Fitting a nanobody to a PrtN family protein

How does one binding surface satisfy both greasy and polar partners? This site on a pyocin activator PrtN family protein from Halorhodospira sets helical leucines and a methionine beside loops bearing arginine and threonine. Nonpolar side chains gain from being covered, while polar groups need new partners for the water they give up.

The target sequence: MTSRSPTLLLLMAEHEYRTTLTVEEAGERYWGYTPAHARRLANEGTFPIPAFRAAESRKAPWLVLVSDLAEHLDTCRARAVKEREELRKVSA

The starting nanobody (VHH): QVQLQESGGGLVQPGGSLRLSCAASGSISSLDWVGWYRQAPGKQREPVAISLSEDDTVYAEPVKGRFTISRDNAQNKVYLQMNSLKPEDTAVYYCWLNRLVENTSSWGQGTQVTVSS

A model of the two together, with the target as the first chain:
């Protein structure tokens, strides 16, 4: 039996059980972006995690899945752990 | 709007098992997330197990290895098999469904699980 790390559950609890966030919400909270910057990255296809619209309207918000955000945070954490271990090897 | 109805709660001794069922009034699609939350007296409602798909699940740390979520989309049912129950598992258990595209949640009325000698 395989299951995800608990990061997804923590994000769902933090965001009132939502499964999506707008890029503005996620951008500000996790990357410190202004709303305009977050929207620009989404329009350019360069937002740090996959962004999508649920409707074809250009007024539809750009959204991200909280599951993709959880995977991103876990990846960032894993990379940080690896870098810390490499620095300890060099300083030994 | 989907209506959810839980069943299978009750009183059980520590170490015992229960199987919760949740019947949905509408279709459960492969794009829907389903799950179980619980709320103990004086505590906030917390997620217990979420199924993003038949093969993609997440469990709260206290229940890992003891609880198993499953779904039957064809019959519009969600299940929670609870084994090795502990007094700490005592809570009202709520079925939850989220229509992923609409980001709308539906909740059941809850079923009481009491684990006591």
């Amino acid at each position: 039996m395989t299951s995800r790390s608990p990061t997804l559950l923590l994000l769902m609890a933090e965001h009132e059980y939502r499964t999506t966030l707008t890029v503005e919400e996620a951008g500000e909270r996790y990357w410190g972006y202004t709303p305009a910057h977050a929207r620009r990255l989404a329009n350019e296809g360069t937002f740090p995690i996959p962004a999508f619209r649920a409707a074809e309207s250009r007024k539809a918000p750009w959204l991200v899945l909280v599951s993709d955000l959880a995977e991103h945070l876990d990846t960032c954490r894993a990379r940080a752990v690896k870098e810390r271990e490499e620095l300890r090897k060099v300083s030994a | 709007q989907v209506q959810l109805q839980e069943s299978g709660g009750g009183l059980v001794q520590p170490g015992g098992s229960l199987r919760l069922s949740c019947a949905a009034s509408g279709s459960i699609s492969s794009l829907d997330w389903v799950g179980w939350y619980r709320q103990a007296p004086g505590k906030q409602r917390e997620p217990v197990a979420i199924s993003l798909s038949e093969d993609d699940t997440v469990y709260a740390e206290p229940v890992k290895g003891r609880f198993t979520i499953s779904r039957d989309n064809a019959q519009n049912k969600v299940y929670l098999q609870m084994n090795s129950l502990k007094p700490e598992d005592t809570a009202v258990y709520y079925c939850w469904l989220n229509r992923l595209v609409e980001n709308t949640s539906s909740w059941g009325q809850g079923t009481q699980v009491t684990v006591s000698s």

All structures and outcomes here are computed predictions about the interface, not measurements. Residues are numbered sequentially along each chain, without an antibody numbering scheme. Each round makes swaps in the binder and compares the variant with the reference, the best design so far.

Round 1. What happens with glycine in place of Asp56 in CDR2 and serine in place of Asn103 in CDR3? Result: The pair is predicted to weaken binding. In the reference, Asp56 forms a salt bridge with target Arg4, and Asn103 hydrogen-bonds to target Thr19 and Thr20. The variant has no reliable docking position, but glycine cannot make that bridge and serine may fall short.

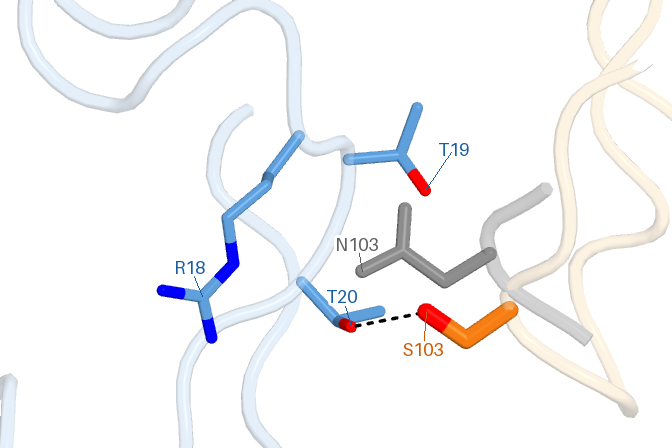
Serine in place of Asn103 near target Arg18, Thr19 and Thr20, with the old side chain gray, the new one orange and target residues blue. In every panel, a dashed line is a polar contact in that particular model; the text follows the consensus of the predictions, so the two can differ.

Round 2. How does the binder fare with asparagine in place of Ile50 in CDR2 and serine in place of Leu100 in CDR3? Result: Predicted affinity decreases. Ile50 rests on target Leu9, and Leu100 on target Thr19 and Leu65. The variant's placement is uncertain, though polar replacements probably cover those leucines poorly.

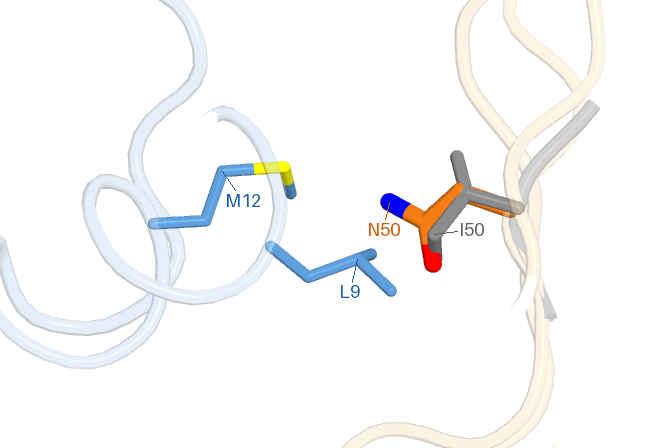
Asparagine in place of Ile50, with target Leu9 and Met12.

Round 3. What about glutamine in place of Leu52 in CDR2 and histidine in place of Asn103? Result: The calculation strongly disfavors them. Leu52 lies against target Arg4 and Leu8. With no trustworthy model of the new complex, either lost nonpolar cover or a ring disturbing the bonds to target Thr19 could be responsible.

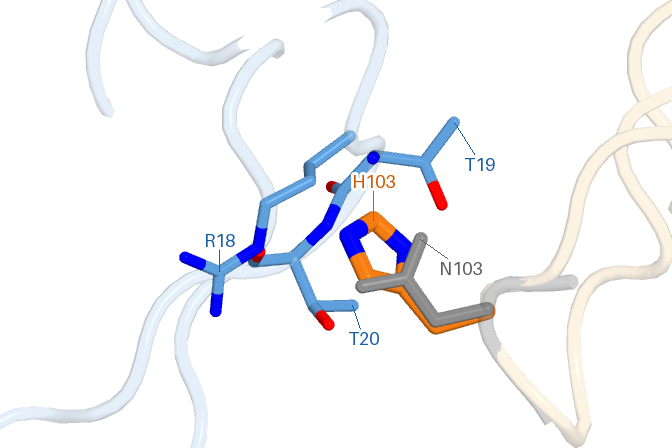
Histidine in place of Asn103, overlaid on the reference pose, with target Arg18, Thr19 and Thr20.

Round 4. What follows from phenylalanine in place of Trp33 in CDR1 and tryptophan in place of Asn103? Result: These swaps are predicted to diminish binding greatly. Trp33 spans target Leu8, Met12, Thr19, Val66 and Ser67. The variant finds no dependable arrangement; a smaller ring may underfill that patch, while a bulky one may crowd position 103.

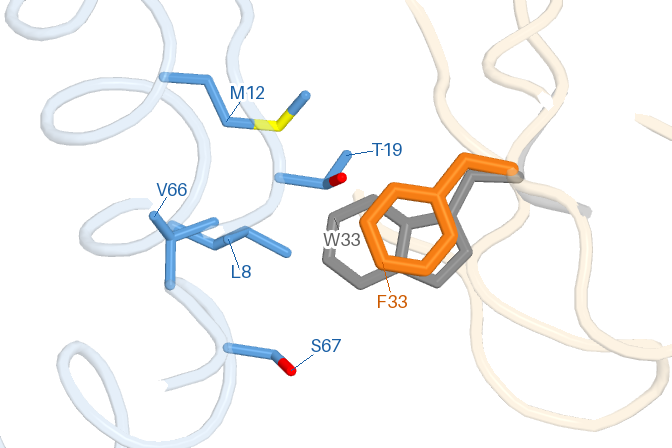
Phenylalanine in place of Trp33, overlaid on the reference pose, with target Leu8, Met12, Thr19, Val66 and Ser67.

Round 5. What does isoleucine in place of Val58 in CDR2 do? Result: This lone swap is predicted to weaken binding. Valine nestles against target Arg4, Leu8 and Leu9, whereas the variant cannot be placed with confidence. Since the chemistry is similar, the extra carbon may simply lack room.

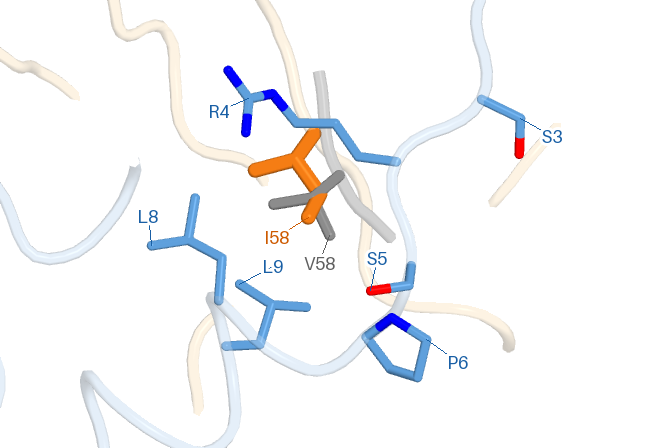
Isoleucine in place of Val58, with target Arg4, Leu8, Leu9 and their neighbors.

Round 6. How does valine in place of Leu100 compare? Result: Predicted affinity increases, and this design becomes the reference. Leucine sits against target Thr19 and Leu65, while valine only grazes them and Thr20. Binder Asn103 also loses its hydrogen bond to target Thr20, so the contacts do not explain the gain.

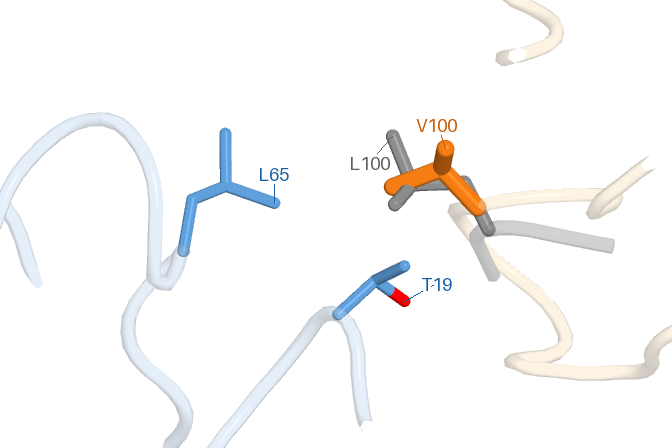
Valine in place of Leu100, with target Thr19 and Leu65.

Round 7. What comes of arginine in place of Ser29 in CDR1 and aspartate in place of Asn103? Result: The pair is predicted to boost binding and is carried forward. Position 29 has no lasting contact either way. Asp103 keeps the hydrogen bonds to target Thr19, restores the Thr20 bond and adds a salt bridge to Arg18, while binder Val101 meets target Ala54. Charge pairing is a plausible cause, though this round cannot separate the swaps.

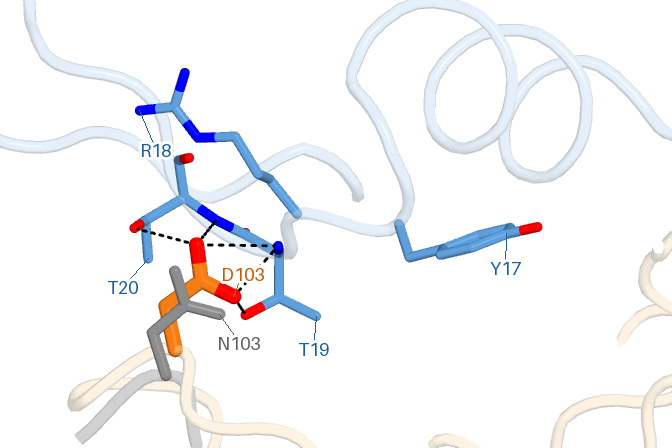
Aspartate in place of Asn103, with target Tyr17, Arg18, Thr19 and Thr20.

Round 8. What is the effect of leucine in place of Asn98 in CDR3 and glutamate in place of Asp103? Result: Predicted affinity decreases sharply. Both original residues hydrogen-bond to target Thr19, and the variant has no convincing docked structure. Leucine's side chain cannot make such a bond, and glutamate may carry its charge too far out.

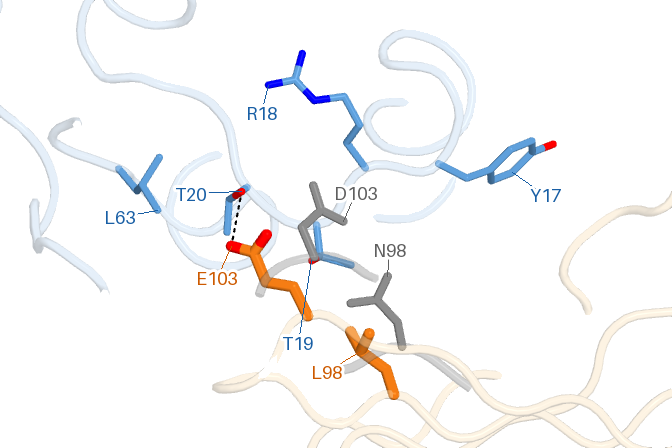
Leucine in place of Asn98 and glutamate in place of Asp103, with target residues Tyr17 to Thr20 and Leu63.

Round 9. How do leucine in place of Ile50 and asparagine in place of Asp56 perform? Result: They are heavily disfavored by the calculation. In the reference, Ile50 covers target Leu9 and Met12, and Asp56 pairs with target Arg4. The new contacts are unresolved, so altered branching, lost charge or both could matter.

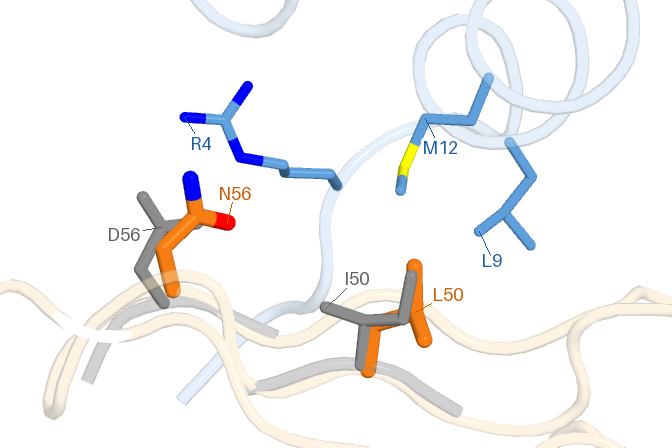
Leucine in place of Ile50 and asparagine in place of Asp56, overlaid on the reference pose, with target Arg4, Leu9 and Met12.

Round 10. What if leucine returns in place of Val100, and asparagine in place of Asp103? Result: The reversal is predicted to diminish binding. Leu100 keeps valine's backbone hydrogen bond to target Thr19 and adds contact with Thr19 and Leu65. Asn103 retains the hydrogen bonds but loses the salt bridge to target Arg18. The extra packing evidently does not rescue the pair.

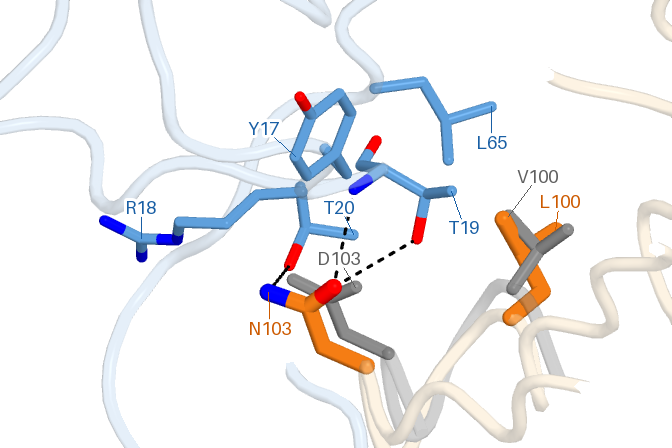
Leucine in place of Val100 and asparagine in place of Asp103, with target residues Tyr17 to Thr20 and Leu65.

Round 11. Where do isoleucine in place of Leu52 and asparagine in place of Asp55, both in CDR2, lead? Result: Predicted affinity is about unchanged, and the reference stays. Isoleucine covers target Arg4 and Leu8 as leucine does, suggesting that either shape serves. Neither residue at 55 engages the target consistently.

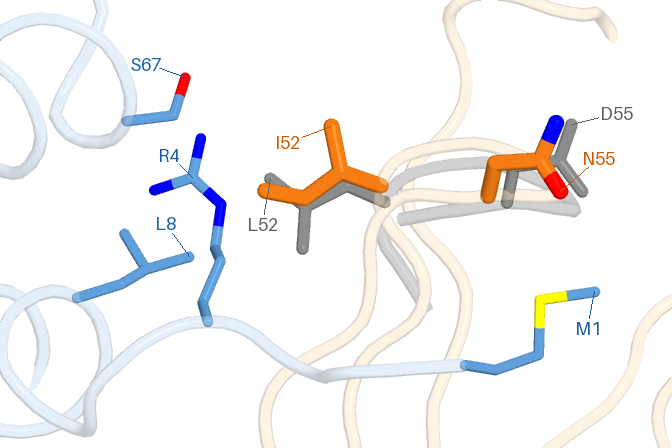
Isoleucine in place of Leu52 and asparagine in place of Asp55, with target Met1, Arg4, Leu8 and Ser67.

Round 12. What happens with threonine in place of Leu31 in CDR1 and isoleucine in place of Val101 in CDR3? Result: The calculation favors the pair, which joins the reference. Position 31 makes no persistent contact before or after. Ile101 keeps valine's contact with target Ala54 and also reaches Phe52, although binder Asp103 loses its bond to target Thr20. Wider nonpolar cover may account for the gain.

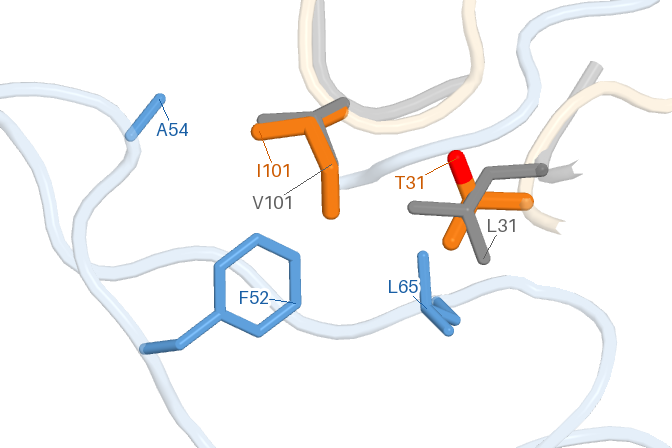
Isoleucine in place of Val101 and threonine in place of Leu31, with target Phe52, Ala54 and Leu65.

Round 13. How does threonine in place of Val58 fare? Result: It is predicted to weaken binding greatly. Threonine still touches target Arg4 and Leu9, but binder Thr57 loses its backbone bond to Arg4, and binder Trp33 and Tyr59 leave target Leu8 and Ser3, respectively. Hydrogen bonds gained to target Tyr17 and Thr20 do not compensate. A hydroxyl probably suits this greasy spot poorly, despite the similar shape.

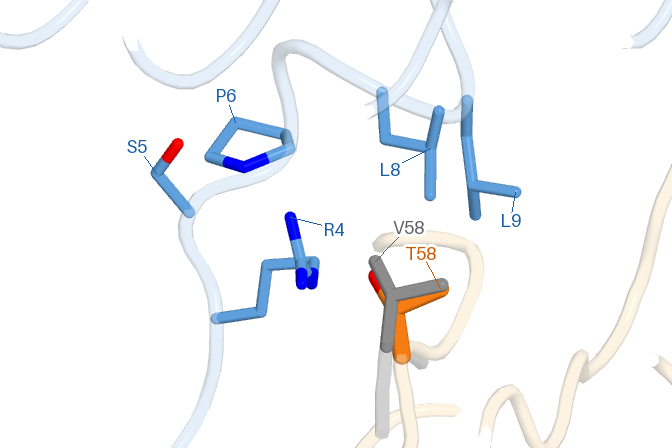
Threonine in place of Val58, with target Arg4, Leu9 and their neighbors.

Round 14. What about methionine in place of Ile50 and tyrosine in place of Asp103? Result: Predicted affinity decreases steeply. Methionine preserves contact with target Leu9 and Met12, but tyrosine abandons target Arg18 and Thr19 for Ala54 and Leu63. Among other shifts, binder Val100 loses its backbone bond to Thr19. The dismantled polar network is the likelier cause.

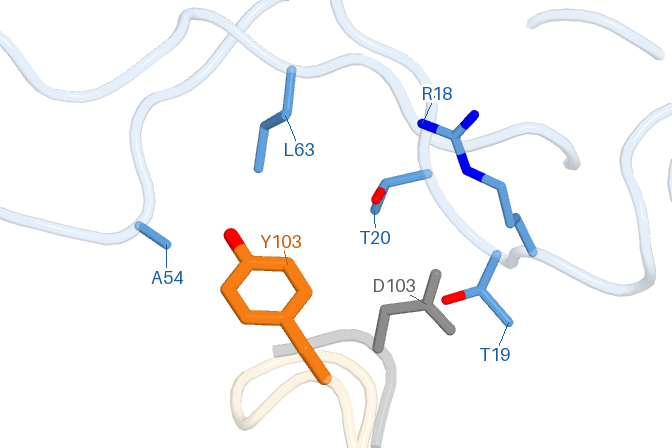
Tyrosine in place of Asp103, with target Arg18, Thr19, Thr20, Ala54 and Leu63.

Round 15. What does glycine in place of Val58 do? Result: The swap is strongly disfavored by the calculation. Glycine scarcely reaches target Arg4 and Leu9, which valine covers. The interface rearranges, with binder Lys64 bonding to the Arg4 backbone and binder Asp103 no longer packing against target Arg18 and Thr19. Together with isoleucine and threonine, this suggests a snug, nonpolar, valine-sized space.

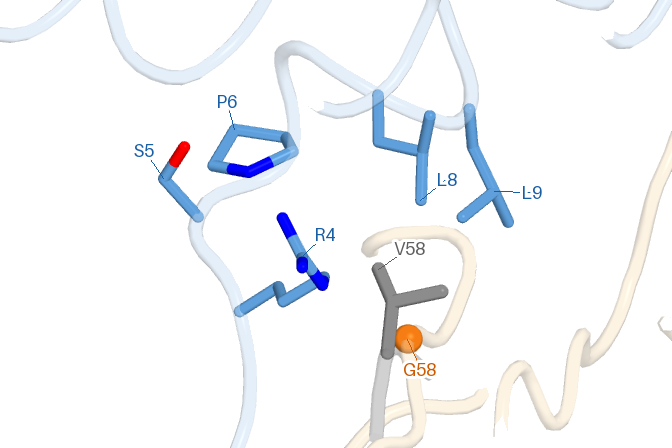
Glycine in place of Val58, with target Arg4, Leu9 and their neighbors.

Round 16. How does glutamate in place of Asp55 compare? Result: Predicted binding holds roughly steady, and the swap is not kept. Neither acid makes a stable target contact, which fits the tolerance seen here with asparagine.

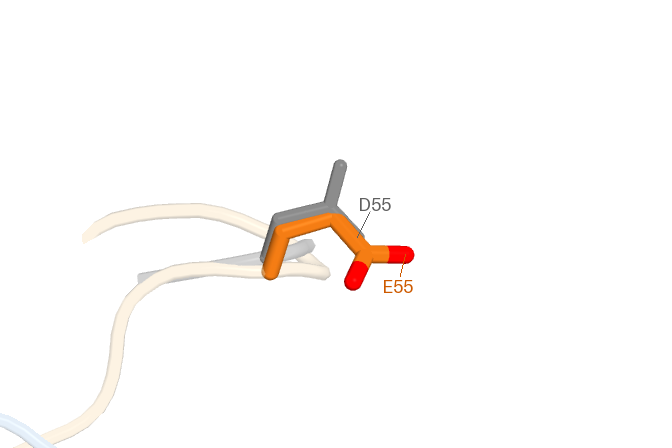
Glutamate in place of Asp55, with no target residue near enough to draw.

Round 17. What follows from leucine in place of Thr57 in CDR2 and asparagine in place of Asp103? Result: Together they are predicted to diminish binding. Leu57 keeps the backbone bond to target Arg4. Asn103 keeps the hydrogen bonds to target Thr19 but packs against it less. Losing the charge near target Arg18 may matter, though this reference shows no salt bridge there.

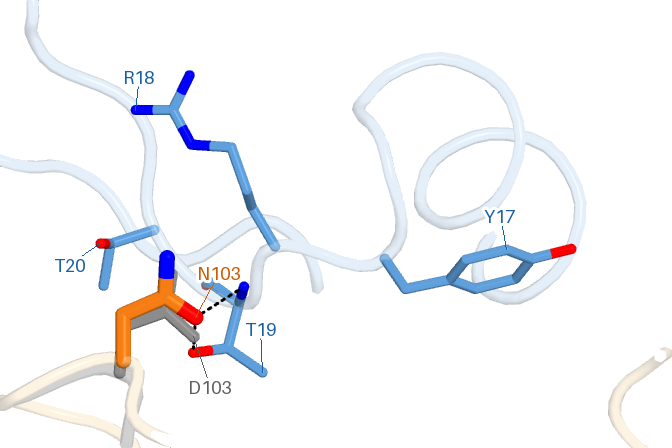
Asparagine in place of Asp103, with target Tyr17, Arg18, Thr19 and Thr20.

Round 18. What comes of tryptophan in place of Glu102 and isoleucine in place of Thr104, both in CDR3? Result: The pair is predicted to strengthen binding and enters the reference. Neither old residue holds a target contact, nor does Ile104. Trp102 just brushes target Ala54, which binder Ile101 now leaves. These small shifts offer no clear explanation.

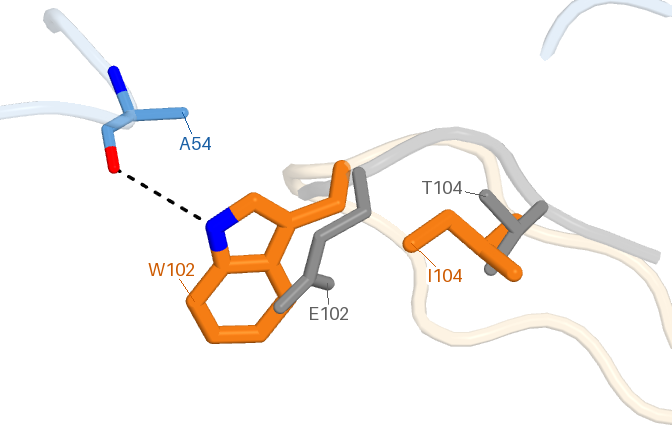
Tryptophan in place of Glu102 and isoleucine in place of Thr104, with target Ala54.

Round 19. How do phenylalanine in place of Tyr59 in CDR2 and tryptophan in place of Val100 perform? Result: Predicted affinity decreases by a wide margin. Phe59 still meets target Ser3, and Trp100 keeps the backbone bond to target Thr19 while reaching Phe52 and Leu65. However, binder Trp33 loses target Leu8 and binder Asp103 loses target Arg18. The large ring may push its neighbors out of position, though the missing tyrosine hydroxyl could contribute.

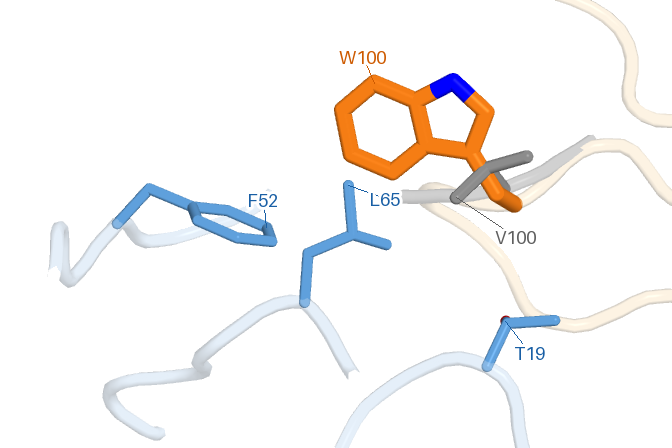
Tryptophan in place of Val100, with target Thr19, Phe52 and Leu65.

The best design comes from round 18. It carries Arg29, Thr31, Val100, Ile101, Trp102, Asp103 and Ile104, has a confidently modelled interface, and is predicted to bind far better than the start.

Its sequence: QVQLQESGGGLVQPGGSLRLSCAASGSIRSTDWVGWYRQAPGKQREPVAISLSEDDTVYAEPVKGRFTISRDNAQNKVYLQMNSLKPEDTAVYYCWLNRVIWDISSWGQGTQVTVSS

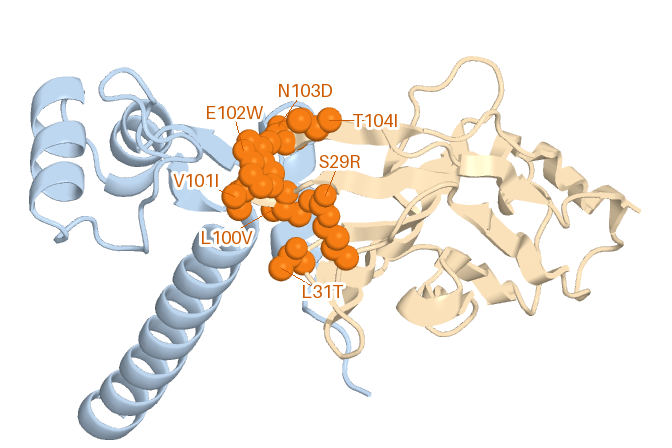
The whole final complex, with the target pale blue, the binder pale orange and side chains that differ from the start as orange spheres.

What does this target want from a binder? The predictions favor well-fitted nonpolar cover for its helical Leu8, Leu9 and Met12, supplied by binder Trp33, framework Pro47, Ile50, leucine or isoleucine at 52, and Val58. The evidence is clearest at 58, where larger, smaller and polar replacements are each disfavored alone. Next to this patch, target Arg4 pairs with binder Asp56 and the backbone of Thr57.

Around target Arg18 and Thr19, the predictions favor short polar side chains, namely binder Asn98 and Asp103. They also favor compact valine at 100 and a design with Ile101 reaching target Phe52. They argue against rings at 100 or 103, polar groups on the leucine patch and removing the charge at 56, although most of that evidence comes from paired swaps. Binder position 55 appears tolerant, and extra contact alone is no assurance of better predicted binding.